Fitting a small helical binder to cofilin

One face of the actin-binding protein cofilin poses a mixed chemical problem. A helix displays greasy methionine, valine and isoleucine side chains among lysines, with acidic residues close by. A binder has to cover the nonpolar surface while leaving the charges around it either a partner or access to water.

The cofilin target sequence: MSSGVQPTQECLEKFQELKTGKKLTYVIYGLSEDKRSIVVLKASEDKDFDSFVAELPEKDCRWAVYDFEFTLPGGEGVRNKLCFIVWSPDDASVKNKMIFASSKEAIRRRLDGIHTEIQATDFSEITKDALFEKATRK

The starting design, a 68-residue minibinder: PSAFERLRDFLLAVEREEGLSKAEWNRHFARLFRLVDDVEEEGGQTPAQKALIRRLVDRFLPGFLAAQ

Structure prediction before any mutation:
Amino acid sequence: MSSGVQPTQECLEKFQELKTGKKLTYVIYGLSEDKRSIVVLKASEDKDFDSFVAELPEKDCRWAVYDFEFTLPGGEGVRNKLCFIVWSPDDASVKNKMIFASSKEAIRRRLDGIHTEIQATDFSEITKDALFEKATRK
Amino acid sequence: PSAFERLRDFLLAVEREEGLSKAEWNRHFARLFRLVDDVEEEGGQTPAQKALIRRLVDRFLPGFLAAQ
């Protein structure tokens, strides 16, 4: 289902910058105030995962792409995987959660190279362990 | 029946369905959106009724999202 909402050109540019550059760690997206567009709300080079989690609001919805860096067991080295995060917290309004849900396909289909997706409704679901499990699941 | 009762009964009925296709999820979502609008227009829901609506919608959305 598509709501007719479309990502702005900046959404695609920041995703490409994250995907091909070596500076951005994450980009956060949201609905514009009039709910007609998906927009970039933040692009950050901050590698501290707790700083990223602190950007997620308790009462509104966000998508994000996080360039998740981890070490494989047995010393097999460091890997990076692009994680798509769907943040739809319990305390967001019912109407906003519905508009947000129907808009997911519009942004997700534009983000080529995503390896892992996490849907979360509370902060306990957004942890490094959760990302690691999803990134290493076959 | 009231708008609240129609929304409640709709969401409970959808929960009993199994193996829904993407097209079926999309049709249910369109109807859900209209029923939520009807409830907002009616107004007058108690805190308990609002909490029930929130819980039922929160149980609906993961299935819809997974189908997208």

Every structure here is computed, and every verdict on binding is a prediction drawn from a modelled interface, with nothing measured.

At the start, the binder's second helix lays F29, L32, F33 and V36 against target M98, while its D37 and E40 pair with target K95. Its third helix runs from the target's D90 loop to K104. This design is the first running best.

Trial 1 makes the substitutions N26->Q, P62->R and G63->R, for a large predicted gain. Binder P62 has no stable contact with cofilin, whereas R62 forms a salt bridge with target E125, hydrogen bonds to T121, and meets Q119 through packing and a backbone hydrogen bond. Binder L65 also picks up target V86 and a backbone hydrogen bond with K104. Meanwhile, binder position 26 loses its hydrogen bond to target M1, binder F64 leaves target M1 and S102, and R63 finds no partner. The new reach of R62 is a plausible cause, and replacing proline and glycine may steady the helix, but this trial cannot divide the credit. All three substitutions are carried forward.

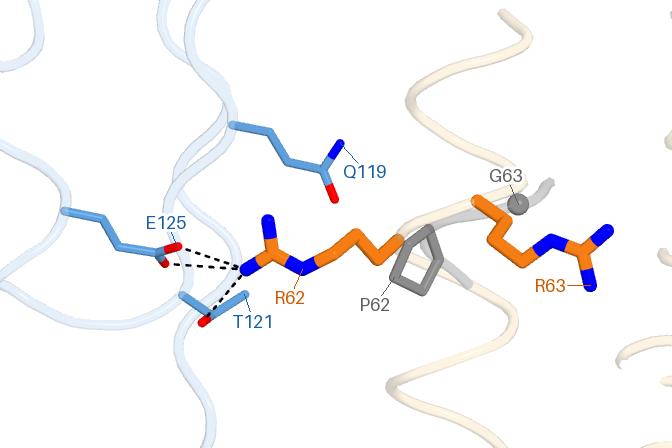
Binder P62->R and G63->R near target Q119, T121 and E125, with old side chains in gray, new ones in orange and target residues in blue. Each close-up shows one of several predicted models, with close polar atoms joined by dashes; some don't hold up in repeat predictions, and the text doesn't count them.

Trial 2 combines Q26->I, F29->A and L32->P, and is predicted to bind far worse. The variant cannot be placed reliably on cofilin. In the running best, binder F29 and L32 both cover target M98, so the likely trouble is that alanine removes nonpolar bulk while proline disrupts the helix.

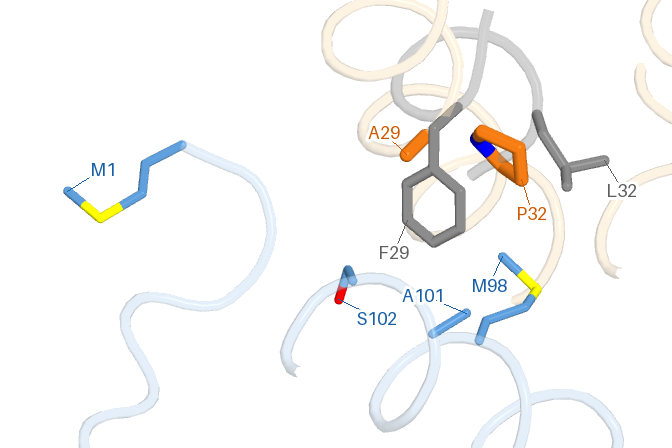
Binder F29->A and L32->P beside target M1, M98, A101 and S102.

With F29->M, E40->H and L65->W, trial 3 leaves predicted binding about level. Binder M29 keeps target S102 but leaves M98, and H40 gives up the salt bridge to target K95. Binder W65 still lies against target V86, A101 and Q119 but loses K104. Elsewhere, binder R62 lets go of target Q119 and T121, while F64 regains target S102. Gains and losses may be cancelling, and the running best is unchanged.

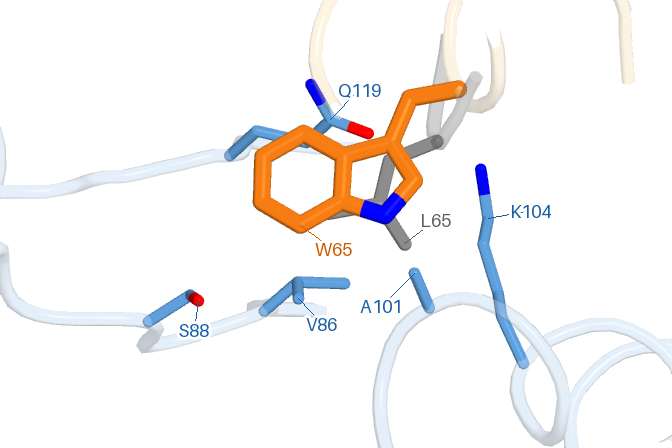
Binder L65->W among target V86, A101, K104 and Q119.

Trial 4 brings K22->R, R54->F and Q68->Y, and the modelled interaction gets much weaker. No dependable bound structure emerges, so only the old contacts offer clues. Binder K22 just grazes target E105 and Q68 rests on target K104, while R54 hydrogen bonds to the backbone of target D90 and A92. A phenylalanine side chain cannot donate those bonds, which makes it a reasonable suspect.

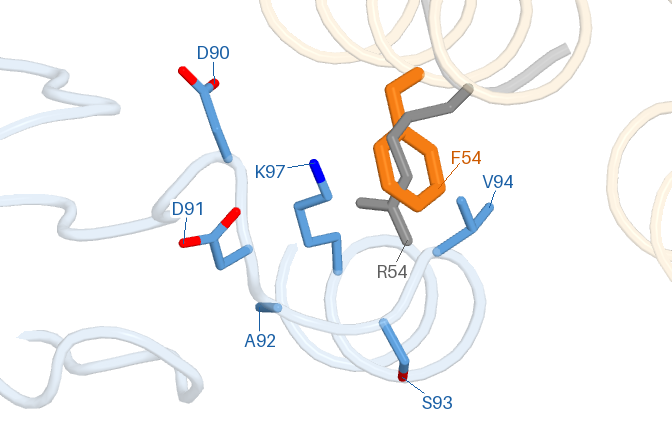
Binder R54->F beside target D90, A92, V94 and K97.

Trial 5, with Q26->A, F33->M and D58->M, gives a large predicted loss. The ring of binder F33 spans target K95, M98 and I99, but methionine reaches only M98. Binder M58 trades a salt bridge with target K97 for packing against T121, and position 26 remains marginal. Thinner nonpolar coverage and the missing charge pair could both contribute.

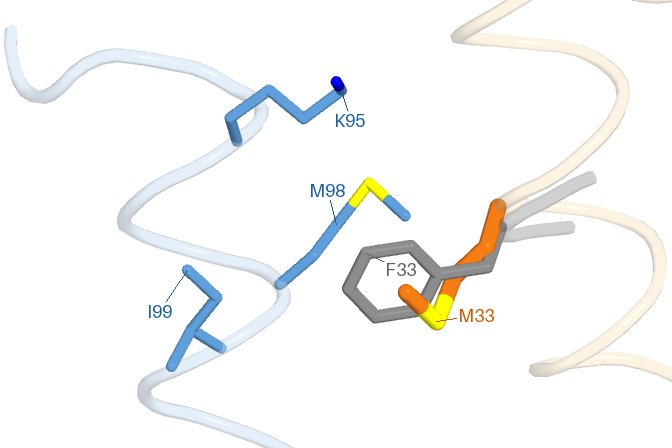
Binder F33->M with target K95, M98 and I99.

In trial 6, Q26->N, R54->K and R62->E make the modelled interaction far weaker. Binder N26 recovers its hydrogen bond to target M1, but K54 only brushes the loop that arginine bonds to. Binder E62 loses hold of target Q119, T121 and E125, and L65 slips from target V86 and K104. Lysine keeps the charge but lacks arginine's broad fan of hydrogen bond donors, and glutamate is probably repelled by target E125.

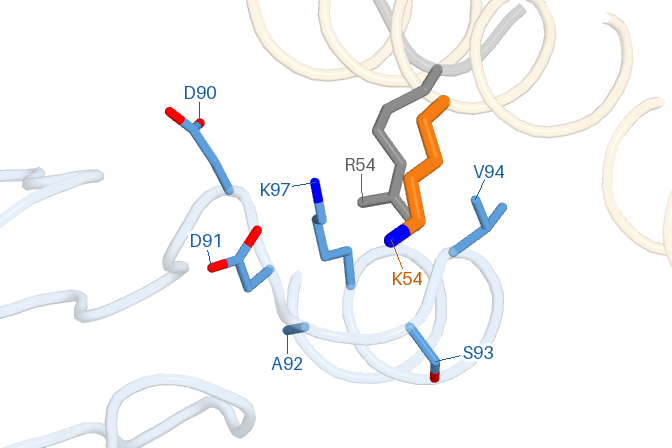
Binder R54->K near target D90, D91, A92 and V94.

Trial 7 introduces L32->R, F33->D and D37->N, and the predicted loss is large. There is no trustworthy complex to inspect. Charged groups now replace the binder side chains that cover target M98 and I99, where shedding their water would probably be costly. Asparagine also removes the charge that pairs binder position 37 with target K95.

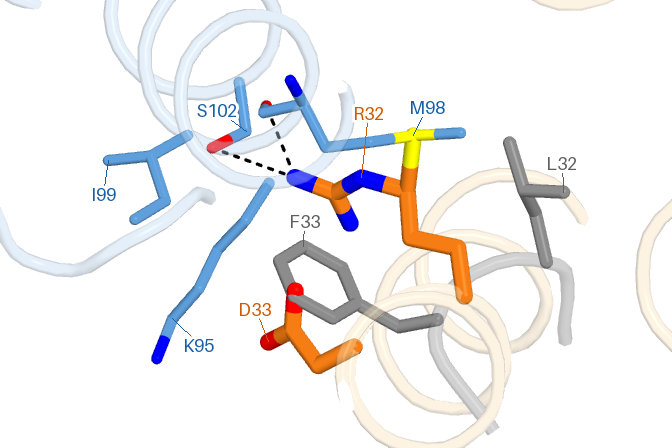
Binder F33->D and L32->R with target K95, M98, I99 and S102.

Trial 8 applies K22->R, L61->F and R62->P, and is predicted to bind much worse. Its position on the target is uncertain. Binder L61 normally sits against target K97 and M98, where a rigid ring may not fit. Proline cannot reproduce the polar contacts of binder R62 and may distort the third helix.

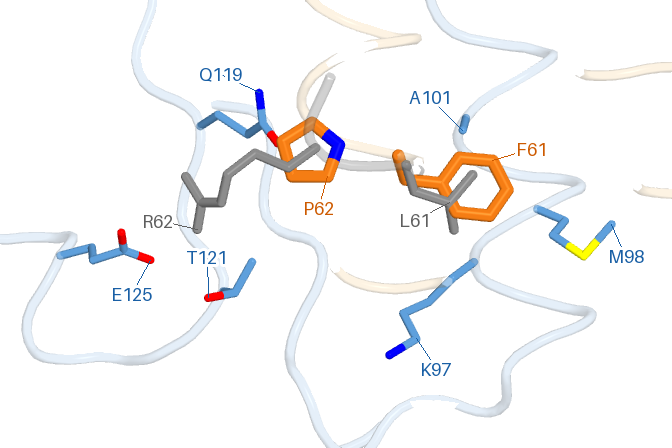
Binder L61->F and R62->P, overlaid on the earlier design's pose, near target K97, M98, Q119, T121 and E125.

Trial 9 makes F29->M alone, and the design is predicted to bind better. Binder F29 touches target M98 and S102, while M29 keeps only S102. Binder F64 gains target S102, and R62 stops packing against target Q119 but keeps its polar bonds. These contacts do not clearly explain the gain, though a flexible side chain may let its neighbours settle. The result suggests that E40->H, L65->W or both offset this benefit in trial 3. M29 joins the running best.

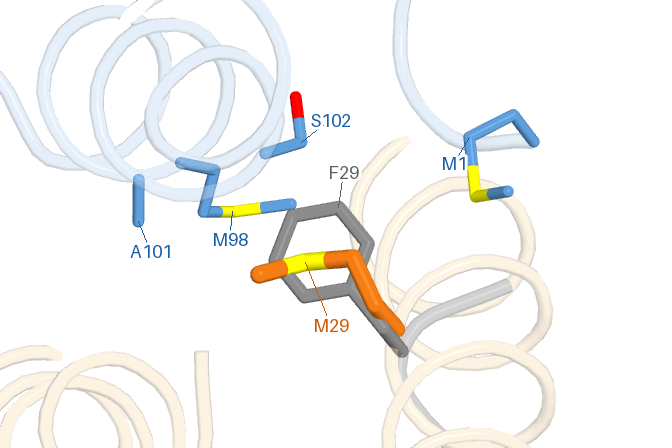
Binder F29->M among target M1, M98, A101 and S102.

In trial 10, D37->E produces no appreciable change in predicted binding. Binder D37 forms a salt bridge with target K95, and the longer glutamate makes no lasting contact. That pairing seems dispensable here, perhaps because binder E40 also serves the same lysine. The running best keeps D37.

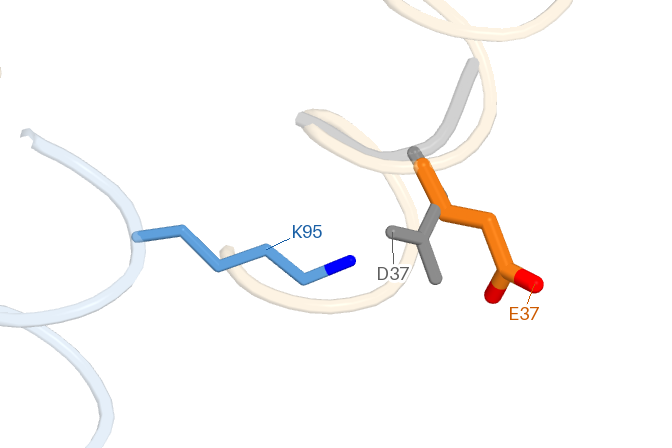
Binder D37->E beside target K95.

Trial 11 changes R54->M, and the modelled interaction gets weaker. Methionine removes a positive charge close to target K97, which might look helpful. But it also forfeits the hydrogen bonds to the backbone of target D90 and A92, and only skims V94. This single substitution suggests that arginine's hold on the loop outweighs any repulsion.

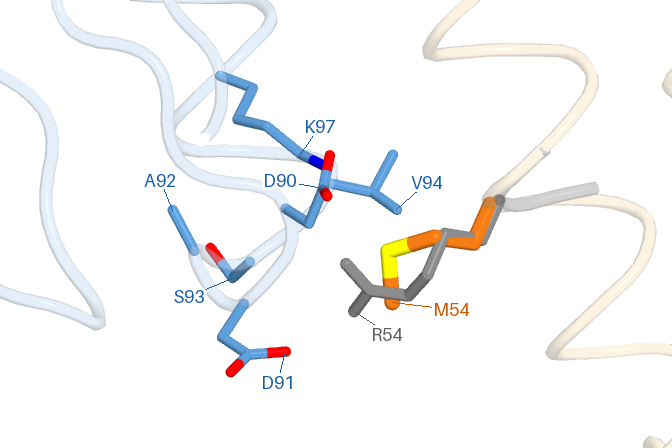
Binder R54->M with target D90, A92, V94 and K97.

Trial 12 makes R62->A, for a predicted loss. Alanine keeps none of arginine's contacts with target Q119, T121 and E125. The effect spreads, as binder K22, F33 and L65 lose contact with target E105, K95 and V86, respectively. Since alanine suits a helix well, R62 appears to offer more than relief from the original proline.

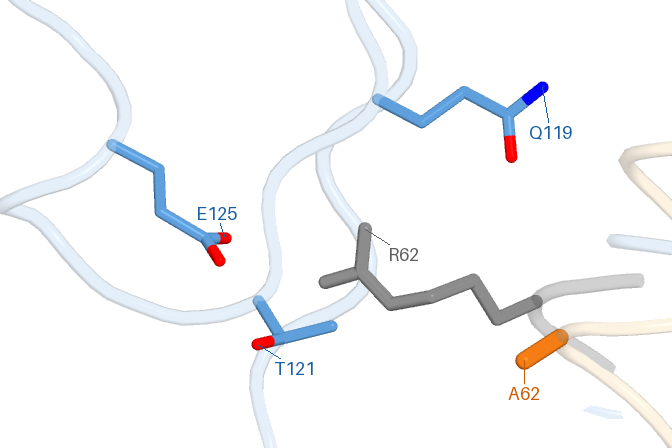
Binder R62->A near target Q119, T121 and E125.

Trial 13 combines K22->E, L32->E and F64->L, and predicted binding falls sharply. No convincing bound arrangement is found. In the current running best, binder K22 pairs with target E105, so glutamate would turn attraction into repulsion. Binder E32 would put a charge against target M98, and L64 offers less surface to target A101 and S102. Any of these could matter.

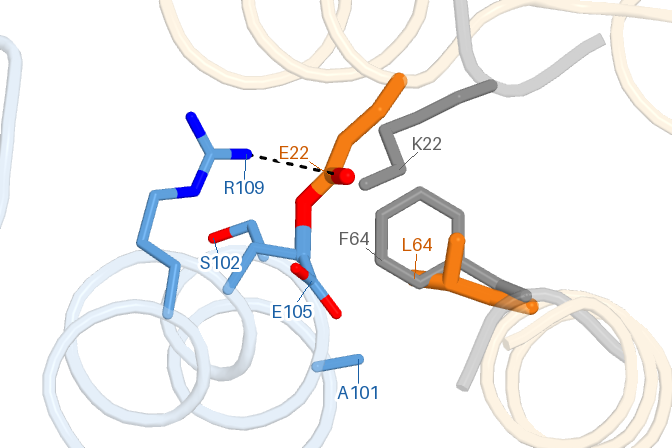
Binder F64->L and K22->E with target A101, S102, E105 and R109.

With M29->D, L32->M and R54->V, trial 14 is predicted to bind far worse. The new contacts cannot be read with confidence. Valine cannot replace the hydrogen bonds of binder R54, in line with trial 11, and aspartate puts a charge at the edge of the nonpolar patch. The effect of the milder L32->M is hidden by its companions.

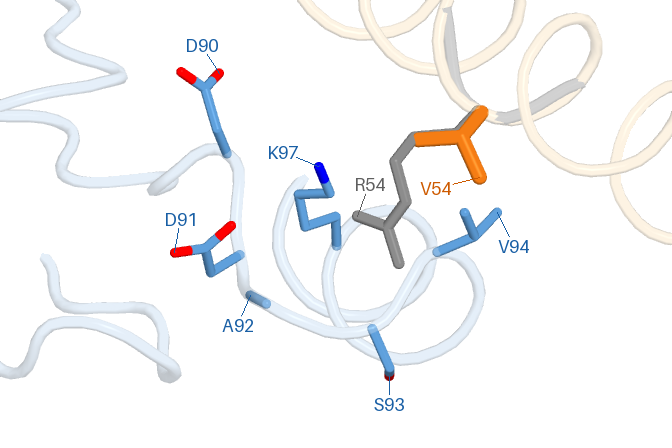
Binder R54->V, overlaid on the earlier design's pose, beside target D90, A92, V94 and K97.

Trial 15 makes L61->F, F64->N and A66->E, and the predicted loss is again large. The binding geometry is unresolved. Asparagine removes the binder ring that covers target A101 and S102, and F61 may crowd target K97 and M98, whereas the replaced A66 hardly reaches target Q119. L61->F also appears in trial 8, but neither trial isolates it.

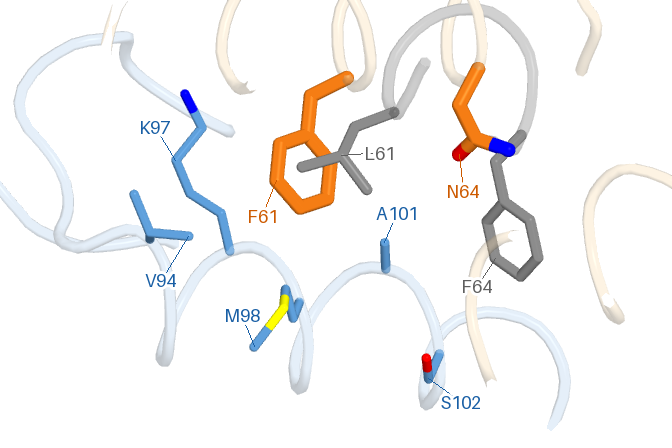
Binder L61->F and F64->N among target V94, K97, M98, A101 and S102.

Trial 16 introduces A13->G, Q26->A and P47->A, and the modelled interaction stays about as strong. Binder positions 13 and 47 have no regular contact with cofilin before or after, and position 26 loses only a glancing touch on target M1 and E105. This points to F33->M, D58->M or both as the likelier source of the loss in trial 5. None of these substitutions is kept.

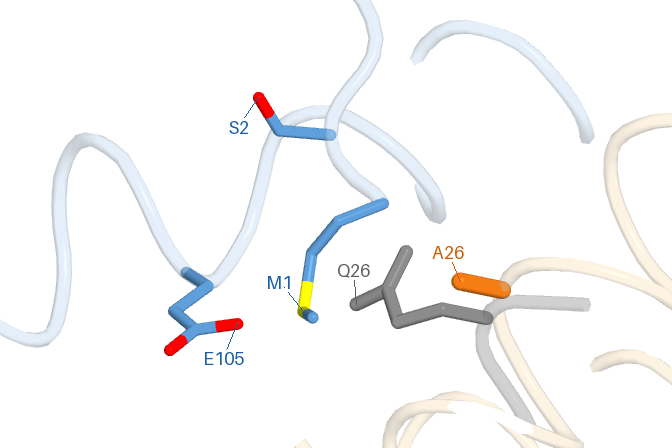
Binder Q26->A near target M1, S2 and E105.

The best design overall is the one from trial 9. It carries N26->Q, F29->M, P62->R and G63->R, has a confidently modelled interface, and is predicted to bind far better than the start.

Its sequence: PSAFERLRDFLLAVEREEGLSKAEWQRHMARLFRLVDDVEEEGGQTPAQKALIRRLVDRFLRRFLAAQ

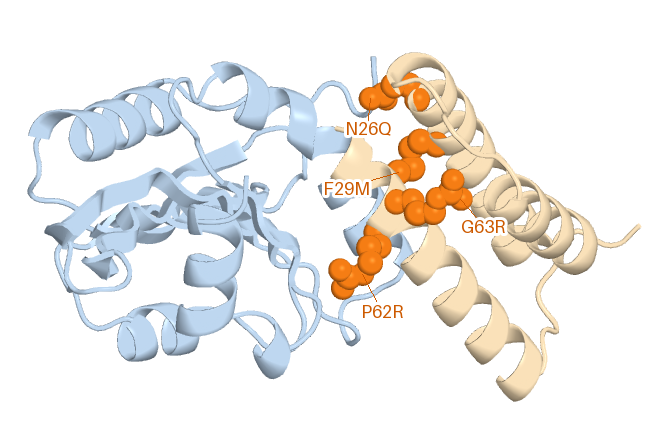
The whole final complex, with cofilin in pale blue, the binder in pale orange and side chains that differ from the start as orange spheres.

Against this face of cofilin, the predictions favor a nonpolar centre with arginines at its edge. Binder L32, F33, V36, V57 and L61 surround target M98, while F64 and L65 extend the cover over target A101. At binder position 29, they prefer methionine to phenylalanine. Single substitutions support both interface arginines: R54 for the backbone of target D90 and A92, and R62 for target Q119, T121 and E125.

Around the rim, the favored design matches charges, with binder K22 facing target E105, D58 facing target K97, and D37 and E40 facing target K95. Position 37 tolerates glutamate, and position 26 seems to need no particular contact. The predictions argue against replacing either interface arginine. With less certainty about each cause, since those substitutions come in groups, they also argue against charged or smaller side chains in the nonpolar centre, acids facing target glutamates, and proline within the contacting stretches of helix.